Q: The target is Hypoxic response protein 1, or possibly one domain of it: MSAVREFMTTNAQCIEEDKTLQEAARLMRDMDCGSLPICGHDGKLTGFITDRDIVVKCLAEGKDAREVRASELATGKPYWVDADANVDEAVTMMEEHQVRRLPVISDHKLVGIISQGDIARNHYAEQRLGEMVEHISAKEHMSH
The starting binder is an antibody Fv: VH: QVQLVQSGAEVKKPGESVKVSCKASGYTFTSYNMHWVRQAPGQGLEWMGWILPLSDYTQYNEKFKGRVTITADKSTSTAYMELSSLRSEDTAVYYCARQANALDYWGQGTTVTVSS VL: DIQMTQSPSSLSASVGDRVTITCKASQNIGKYLAWYQQKPGKAPKLLISSASKLQSGVPSRFSGSGSGTDFTLTISSLQPEDFATYFCQQQGKTKWTFGQGTKVEIK

Here is the predicted structure of the unmutated complex.
Amino acid sequence: MSAVREFMTTNAQCIEEDKTLQEAARLMRDMDCGSLPICGHDGKLTGFITDRDIVVKCLAEGKDAREVRASELATGKPYWVDADANVDEAVTMMEEHQVRRLPVISDHKLVGIISQGDIARNHYAEQRLGEMVEHISAKEHMSH
Amino acid sequence: QVQLVQSGAEVKKPGESVKVSCKASGYTFTSYNMHWVRQAPGQGLEWMGWILPLSDYTQYNEKFKGRVTITADKSTSTAYMELSSLRSEDTAVYYCARQANALDYWGQGTTVTVSS
Amino acid sequence: DIQMTQSPSSLSASVGDRVTITCKASQNIGKYLAWYQQKPGKAPKLLISSASKLQSGVPSRFSGSGSGTDFTLTISSLQPEDFATYFCQQQGKTKWTFGQGTKVEIK
């Protein structure tokens, strides 16, 4: 039906593999988010890191966030959707992996982020607009 | 402290090109989109496009597609905006701006004057 | 393209006044809306992101509200340093377009 790129934001930011956890935490703060894609030097998605990963895998282990690299804390395979995929695939992946945001990829590069909120608001707005148009049309064609 | 320092003012003739630089410091240059925004005298702000320096991925305002090229040099932490086939209506102050959630740090602006 | 329309285009106010500026998007943009302040000869300065999130270092007399298509910037008690032009901007739904600006002048 509708492609992911129609719902995504073009906020295509990630942290490089070799950047420190402190740098990752700063980017999370600046973006007001709890998770970031990790990208290689070529801009391709290579992993994912969360603020919980930093707390549990760095701070709780007594490690120095200024020295540990983002790639060292990456969790499993990265979760992503293609920009031209059906938006329902994004919803399914969010539910299956218990995440509220997914990186959006096009031609192996990060191009955006899609969130549950983005999808929900757009579906609601589209439905309400359709209902308004039908109501207006019915009034205009009313006969005596 | 985040700083964006732009190249100096330019005076150009119609048909020429201009390339404005924006040197970034105080943050991880490759992780933040860099935007270009212009403002003609007495006018509002006009978004031109952005680049993610890590991947060189760009998005342009369609008004400027074909005339604008945004690039980045990771080794010098410098973004560039080149505008070709200049016209008098391209006279403006050109800003670079870093994207956090929104455009949180801006360069000082570069005045480009296009006159016959 | 998403169009951003601000109201009013200019206003006159006195120190201590409550000032309200509105911004209307031509399409639903959720909460992806920023507000900027610009003084003559200076670059814009970010005040608010995500419709209501105040940027660090911005005084609490500034507040933002709204979602969808209708957004408001409020200055609860205008100060001398608040005389400036204010811009809204949609945050990347399709493009990063600005409103035309609202000039706040001393009465």
Where do they meet?

A: The heavy chain covers the target's loop around Thr10 to Glu16, the helix carrying Leu27 and Asp30, and the strand at Val111. The light chain reaches Thr10, Asp32, Asp118 and Asn122. H: and L: mark the antibody's chains, each numbered sequentially; unprefixed residues are the target's. All structures and outcomes here are computed, with none measured in an experiment.

Q: Trial 1 makes H:Y57G, L:K53N, L:G92S and L:K93N. What happens?

A: A large predicted loss against the starting baseline, with no reliable pose. Glycine cannot replace H:Tyr57's packing on Val111, nor asparagine L:Lys53's salt bridge to Asp32. The hydrogen bonds from L:Gly92 to Thr10 and L:Lys93 to Asn122 are also at stake, so blame cannot be assigned.

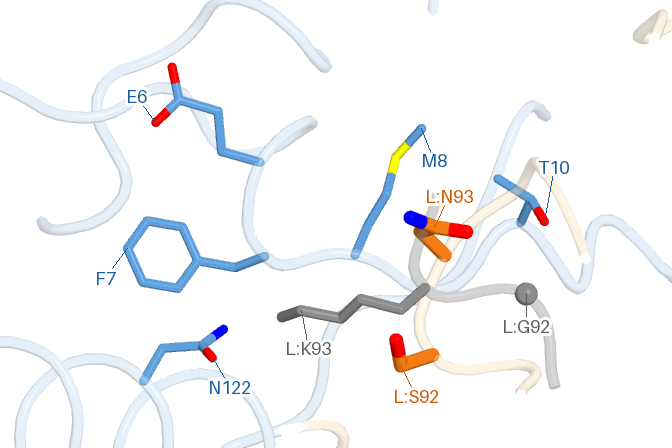
L:G92S and L:K93N overlaid on the earlier pose near Thr10 and Asn122, with old side chains gray, new ones orange and target residues blue. Dashes in these pictures mark polar contacts in a single prediction; only those that persist from model to model count as bonds in the text.

Q: Trial 2 tries H:Q99N, L:K31W and L:W96Y.

A: A predicted gain, and these changes enter the baseline. H:Asn99 keeps the backbone hydrogen bond to Gln13 and adds one to Asn11. Where tryptophan only grazed Thr10, L:Tyr96 hydrogen-bonds to it and to Asn11's backbone. H:Ala100's backbone also engages Asn11, while L:Gly92 releases Thr10. L:Trp31 merely brushes Gly117, so better polar pairing with the loop is the likelier explanation.

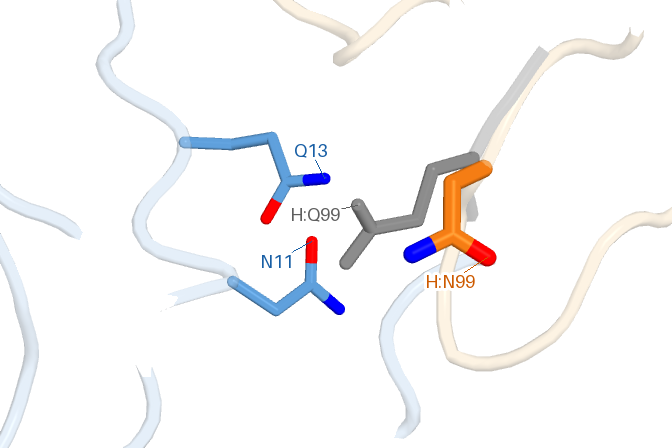
H:Q99N beside Asn11 and Gln13.

Q: What about H:S31I, H:N33Y and H:R98P in trial 3?

A: They are predicted to be very harmful, leaving the pose uncertain. H:Ser31 bonded to Cys14's backbone and packed on Leu27, while H:Asn33 bonded to Asn11. Larger replacements may crowd that loop, and proline gives up H:Arg98's salt bridge to Asp30.

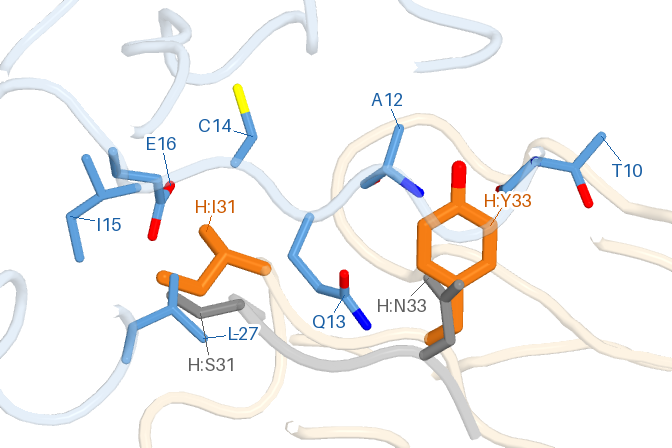
H:N33Y and H:S31I overlaid on the earlier pose near Gln13, Cys14 and Leu27.

Q: Trial 4 combines H:L52I, H:L54F and H:N99E.

A: The predicted loss is large, and no dependable pose emerges. H:Leu52 only skimmed Ala12, but H:Leu54 nestled against Cys14, Glu16 and Cys39, where a rigid ring may fit poorly. Glutamate adds length and charge where H:Asn99 paired with Asn11.

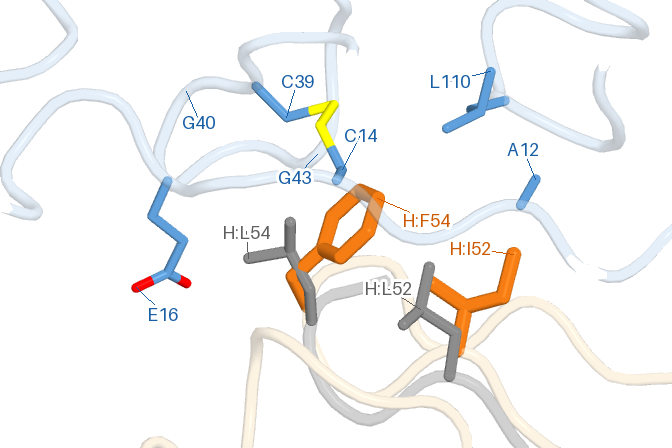
H:L54F and H:L52I near Ala12, Cys14, Glu16 and Cys39.

Q: And trial 5, with H:Y32F, H:L52E, L:K93R and L:Y96H?

A: It is predicted to be very harmful, without a trustworthy pose. Phenylalanine lacks the hydroxyl H:Tyr32 offered Asp30, and histidine may fall short of L:Tyr96's partners, Thr10 and Asn11. H:Glu52 brings charge near Ala12, while L:Arg93 retains a positive charge that sat near Arg121.

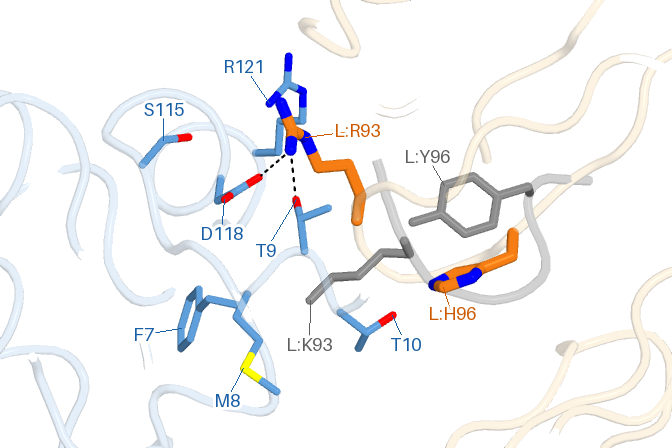
L:K93R and L:Y96H near Phe7, Thr10 and Arg121.

Q: Trial 6 brings H:T28N, H:R98H and L:G92N.

A: Again a large predicted loss with an unresolved pose. H:Thr28 touched Lys19 and bonded to Glu23, and L:Gly92 lay beside Met8 and Thr9, perhaps with little spare room. Histidine, shorter and mostly neutral, is unlikely to reproduce H:Arg98's salt bridge to Asp30.

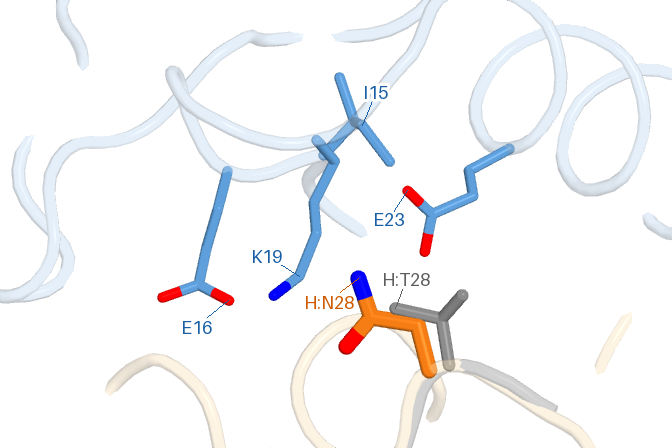
H:T28N overlaid on the earlier pose near Lys19 and Glu23.

Q: How do H:T28S, H:L52F, L:K93F and L:Y96E fare in trial 7?

A: They give a large predicted loss. H:Phe52 finds packing on Gln13 and Cys14, and L:Phe93 trades a bond to Glu6's backbone for packing on Phe7. However, H:Ser28 loses Glu23, and L:Glu96 holds Thr10 but drops Asn11. The backbone bonds from H:Asn99 to Gln13 and H:Ala100 to Asn11 vanish too, suggesting that extra packing cannot replace this polar network.

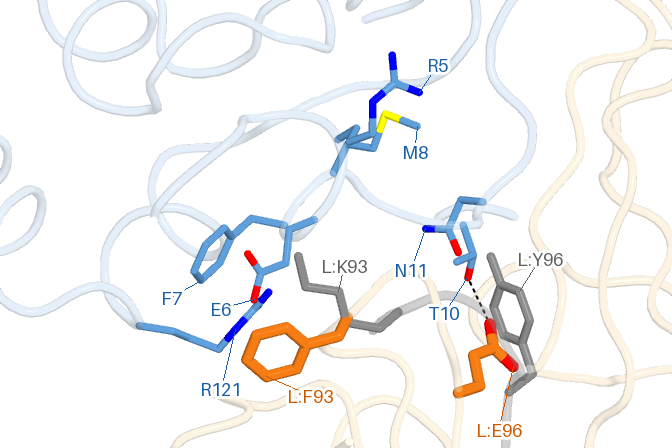
L:K93F and L:Y96E near Phe7, Thr10 and Asn11.

Q: Trial 8 makes H:Y32H, H:N33Y, L:Y32H and L:S50N.

A: This is predicted to be harmful. H:His32 still packs on Leu27 and Asp30 but loses the hydrogen bond to Asp30, a possible cause. H:Tyr33 exchanges a bond to Asn11 for loop packing and a bond to Ala12's backbone. L:His32 keeps the bond to Asp118, and L:Asn50 loses a faint contact with Asp32.

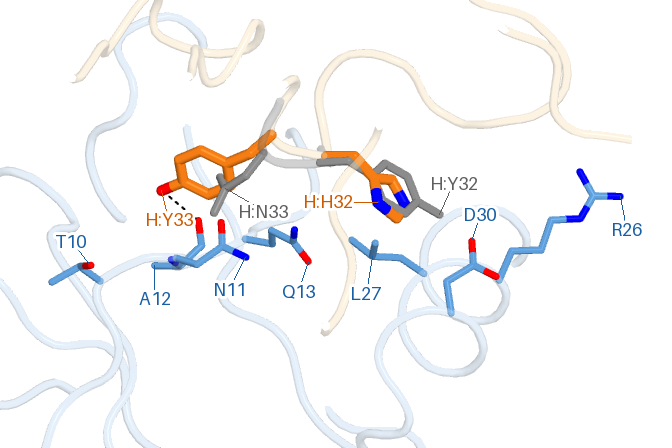
H:Y32H and H:N33Y near Ala12, Gln13, Leu27 and Asp30.

Q: Trial 9 tries H:T28A, H:W50E, L:K93R and L:T94R.

A: The set is predicted to be helpful and becomes the baseline. H:Glu50 hydrogen-bonds to Thr10, which tryptophan scarcely reached. L:Arg94 swaps packing on Thr10 for a salt bridge to Glu6, and L:Arg93 keeps Glu6's backbone while adding Asn122. H:Asn33 gains Thr10's backbone, and H:Leu52 settles on Val111. These additions plausibly outweigh the bonds lost from H:Thr28 to Glu23 and L:Tyr32 to Asp118, though no change is isolated.

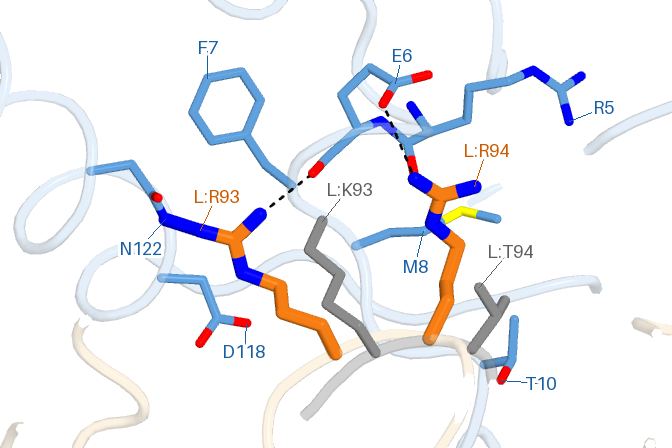
L:K93R and L:T94R near Glu6, Thr10 and Asn122.

Q: What follows from H:A28W, H:S31N, H:Y32N and L:Y32L in trial 10?

A: A large predicted loss, with no convincing pose. H:Ala28 and L:Tyr32 made only glancing contacts, although tryptophan adds considerable bulk. H:Ser31 and H:Tyr32 both packed on Leu27, and asparagine probably cannot match the tyrosine's ring or its reach to Asp30.

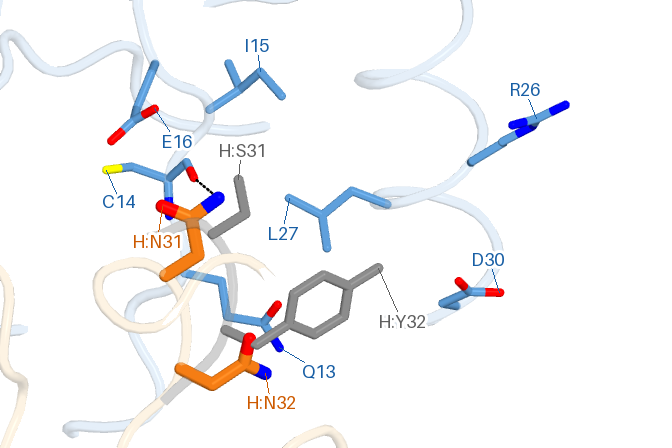
H:Y32N and H:S31N near Cys14, Leu27 and Asp30.

Q: Trial 11 has H:S31Y, H:A100V and L:R93N.

A: These are predicted to be very harmful. H:Tyr31 leaves Leu27 for Cys14 and Glu16, bonding to the latter, while H:Thr30 and H:Leu54 lose Glu16, so it may displace its neighbours. H:Val100 packs on Met31 but gives up Asn11 and Asp30. The shorter L:Asn93 bonds to neither Glu6 nor Asn122.

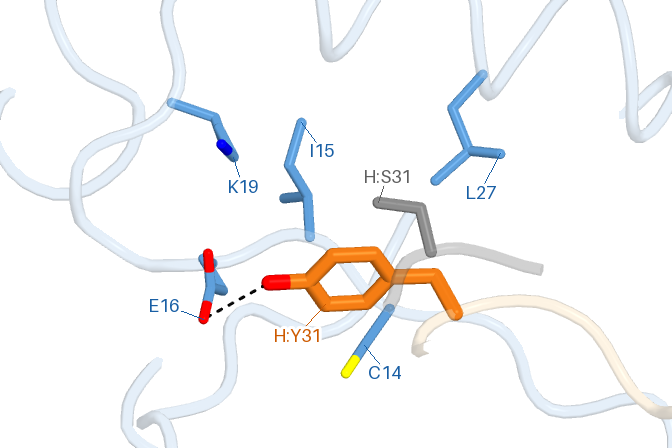
H:S31Y near Cys14, Glu16 and Leu27.

Q: And H:N33D, H:S55K and L:R94H in trial 12?

A: The pose becomes unreliable, with a large predicted loss. Aspartate lacks the amide with which H:Asn33 could donate to Thr10's backbone. H:Ser55 bonded to Leu110's backbone and lay against Lys109, which may repel another lysine. Histidine is a poor substitute for L:Arg94 opposite Glu6.

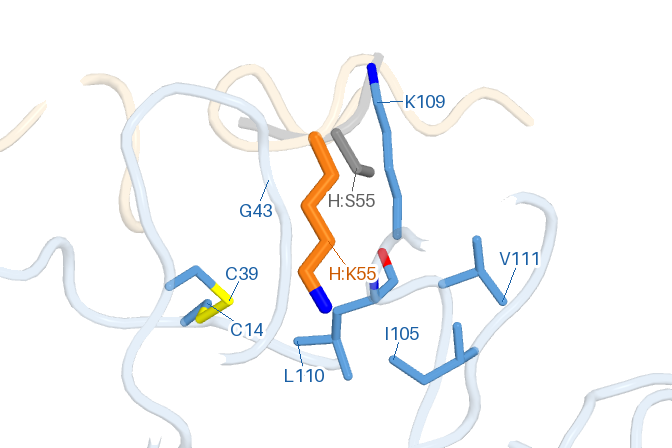
H:S55K overlaid on the earlier pose near Lys109, Leu110 and Val111.

Q: Trial 13 combines H:L54S, L:N28D and L:R94Y.

A: The result is a predicted loss. H:Ser54 keeps Glu16 but abandons leucine's packing on Cys39, His41 and Gly43. L:Tyr94 finds no stable partner in place of Glu6, and H:Asn33 and H:Glu50 release Thr10. L:Asp28 turns packing on Arg121 into a salt bridge, apparently too little compensation.

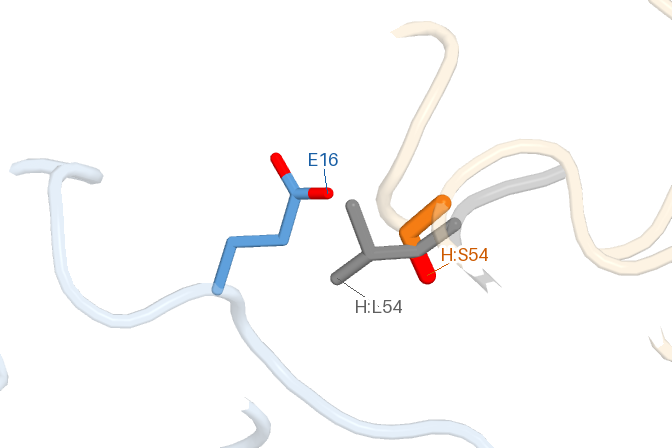
H:L54S beside Glu16, with the old binder overlaid on the new pose.

Q: Trial 14 pairs H:L54S with H:N33H and L:K53R.

A: This too is predicted to be harmful. H:Ser54 sheds the same packing, H:His33 shifts from Thr10 to Ala12 and Gln13, and H:Glu50 loses Thr10. L:Arg53 forms a salt bridge to Asp32, which lysine now only grazed. Both serine variants suggest that leucine's bulk matters, but both also loosen the hold on Thr10.

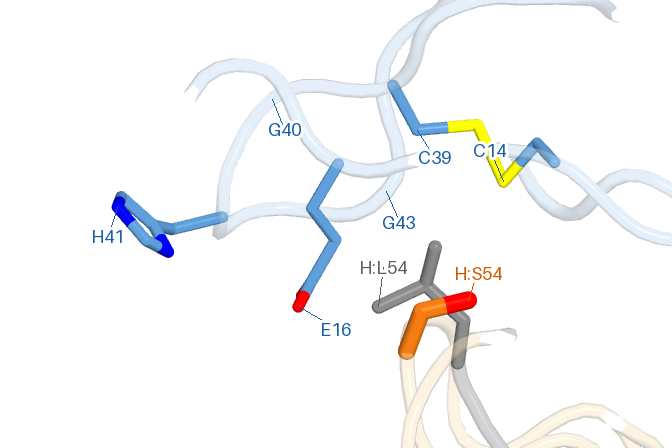
H:L54S near Glu16, Cys39, His41 and Gly43.

Q: What do H:S31E, H:Y32I, H:Y57H and H:N101L do in trial 15?

A: They bring a large predicted loss and no well-defined pose. Glutamate puts charge where H:Ser31 met nonpolar Leu27. Isoleucine and leucine side chains cannot supply the bonds from H:Tyr32 to Asp30 and H:Asn101 to Met31's backbone. Histidine may cover Thr10 and Val111 less well than H:Tyr57.

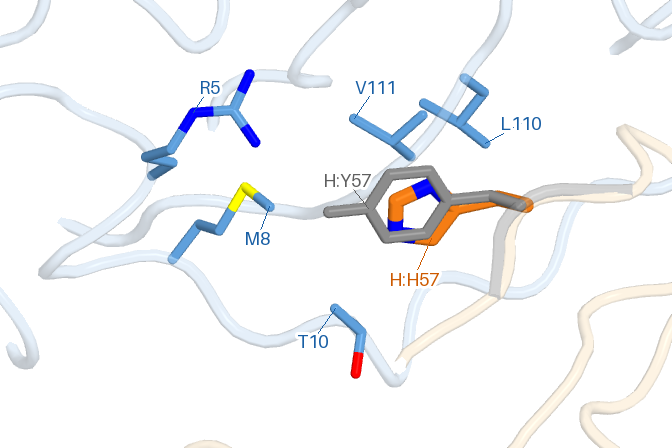
H:Y57H overlaid on the earlier pose near Thr10 and Val111.

Q: Trial 16 makes H:L52I, H:R98W, H:N101E and L:G92S.

A: The combination is predicted to be very harmful, its pose unclear. Replacing H:Arg98 removes Asp30's salt-bridge partner, and replacing H:Asn101 at Met31 introduces negative charge near Asp30 and Asp32, probably a poor match. H:Leu52's packing on Val111 and L:Gly92's light touch on Thr9 may also suffer.

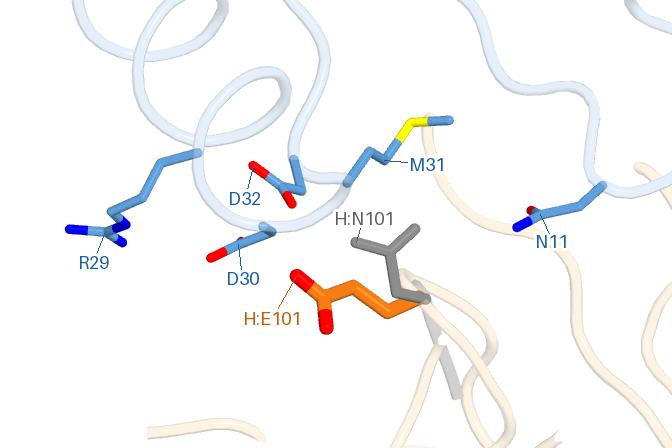
H:N101E near Asp30, Met31 and Asp32.

Q: Trial 17 tries H:E50W, H:L54G, L:R93G and L:R94T.

A: The predicted loss is large, with no credible pose. The reversions remove the side chains that bonded to Thr10 and paired with Glu6. The glycines strip away H:Leu54's packing around Cys39 and L:Arg93's reach to Asn122. The reverted residues were tolerated earlier, which casts suspicion on the glycines.

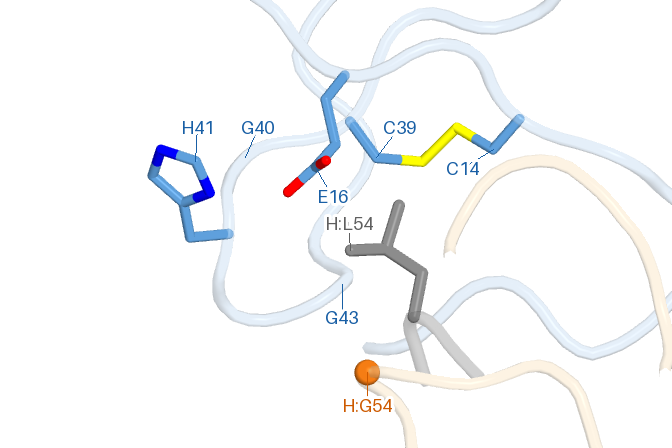
H:L54G overlaid on the earlier pose near Glu16, Cys39, His41 and Gly43.

Q: Which design comes out best overall?

A: That of trial 9, a predicted gain over the start with a confidently modelled interface. It carries H:T28A, H:W50E, H:Q99N, L:K31W, L:K93R, L:T94R and L:W96Y.
Its sequence is: VH: QVQLVQSGAEVKKPGESVKVSCKASGYAFTSYNMHWVRQAPGQGLEWMGEILPLSDYTQYNEKFKGRVTITADKSTSTAYMELSSLRSEDTAVYYCARNANALDYWGQGTTVTVSS VL: DIQMTQSPSSLSASVGDRVTITCKASQNIGWYLAWYQQKPGKAPKLLISSASKLQSGVPSRFSGSGSGTDFTLTISSLQPEDFATYFCQQQGRRKYTFGQGTKVEIK

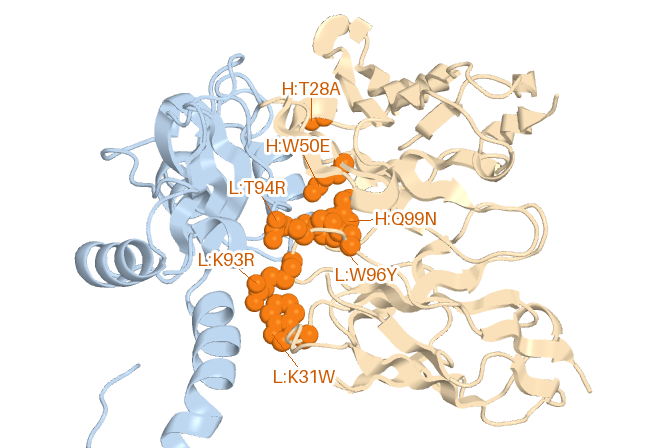
The whole final complex, with the target pale blue, the binder pale orange and side chains that differ from the start as orange spheres.

Q: So what does this target want from a binder?

A: Changes always came in groups, so advice on any single position is an inference. The predictions favor hydrogen-bonding side chains around Thr10 and Asn11: H:Asn33, H:Glu50, H:Gln59, H:Asn99 and L:Tyr96, supported by H:Ala100's backbone. They favor long, positive side chains opposite acidic residues, with H:Arg98 at Asp30 and L:Arg94 at Glu6, while L:Arg93 spans Glu6's backbone and Asn122.

On the helix, the preference is for H:Tyr32's ring and hydroxyl at Leu27 and Asp30, a small H:Ser31 beside it, and a neutral amide, H:Asn101, at Met31. Elsewhere it is for well-fitted packing, with H:Leu54 against Glu16, Cys39, His41 and Gly43, and H:Leu52 and H:Tyr57 on Val111.

The bond to Glu23 appears dispensable. The predictions argue against enlarging H:Ser31 or H:Asn33, shrinking H:Leu54, replacing H:Tyr32 or H:Arg98, and buying new peripheral contacts at the cost of the hydrogen bonds to Thr10 and Asn11.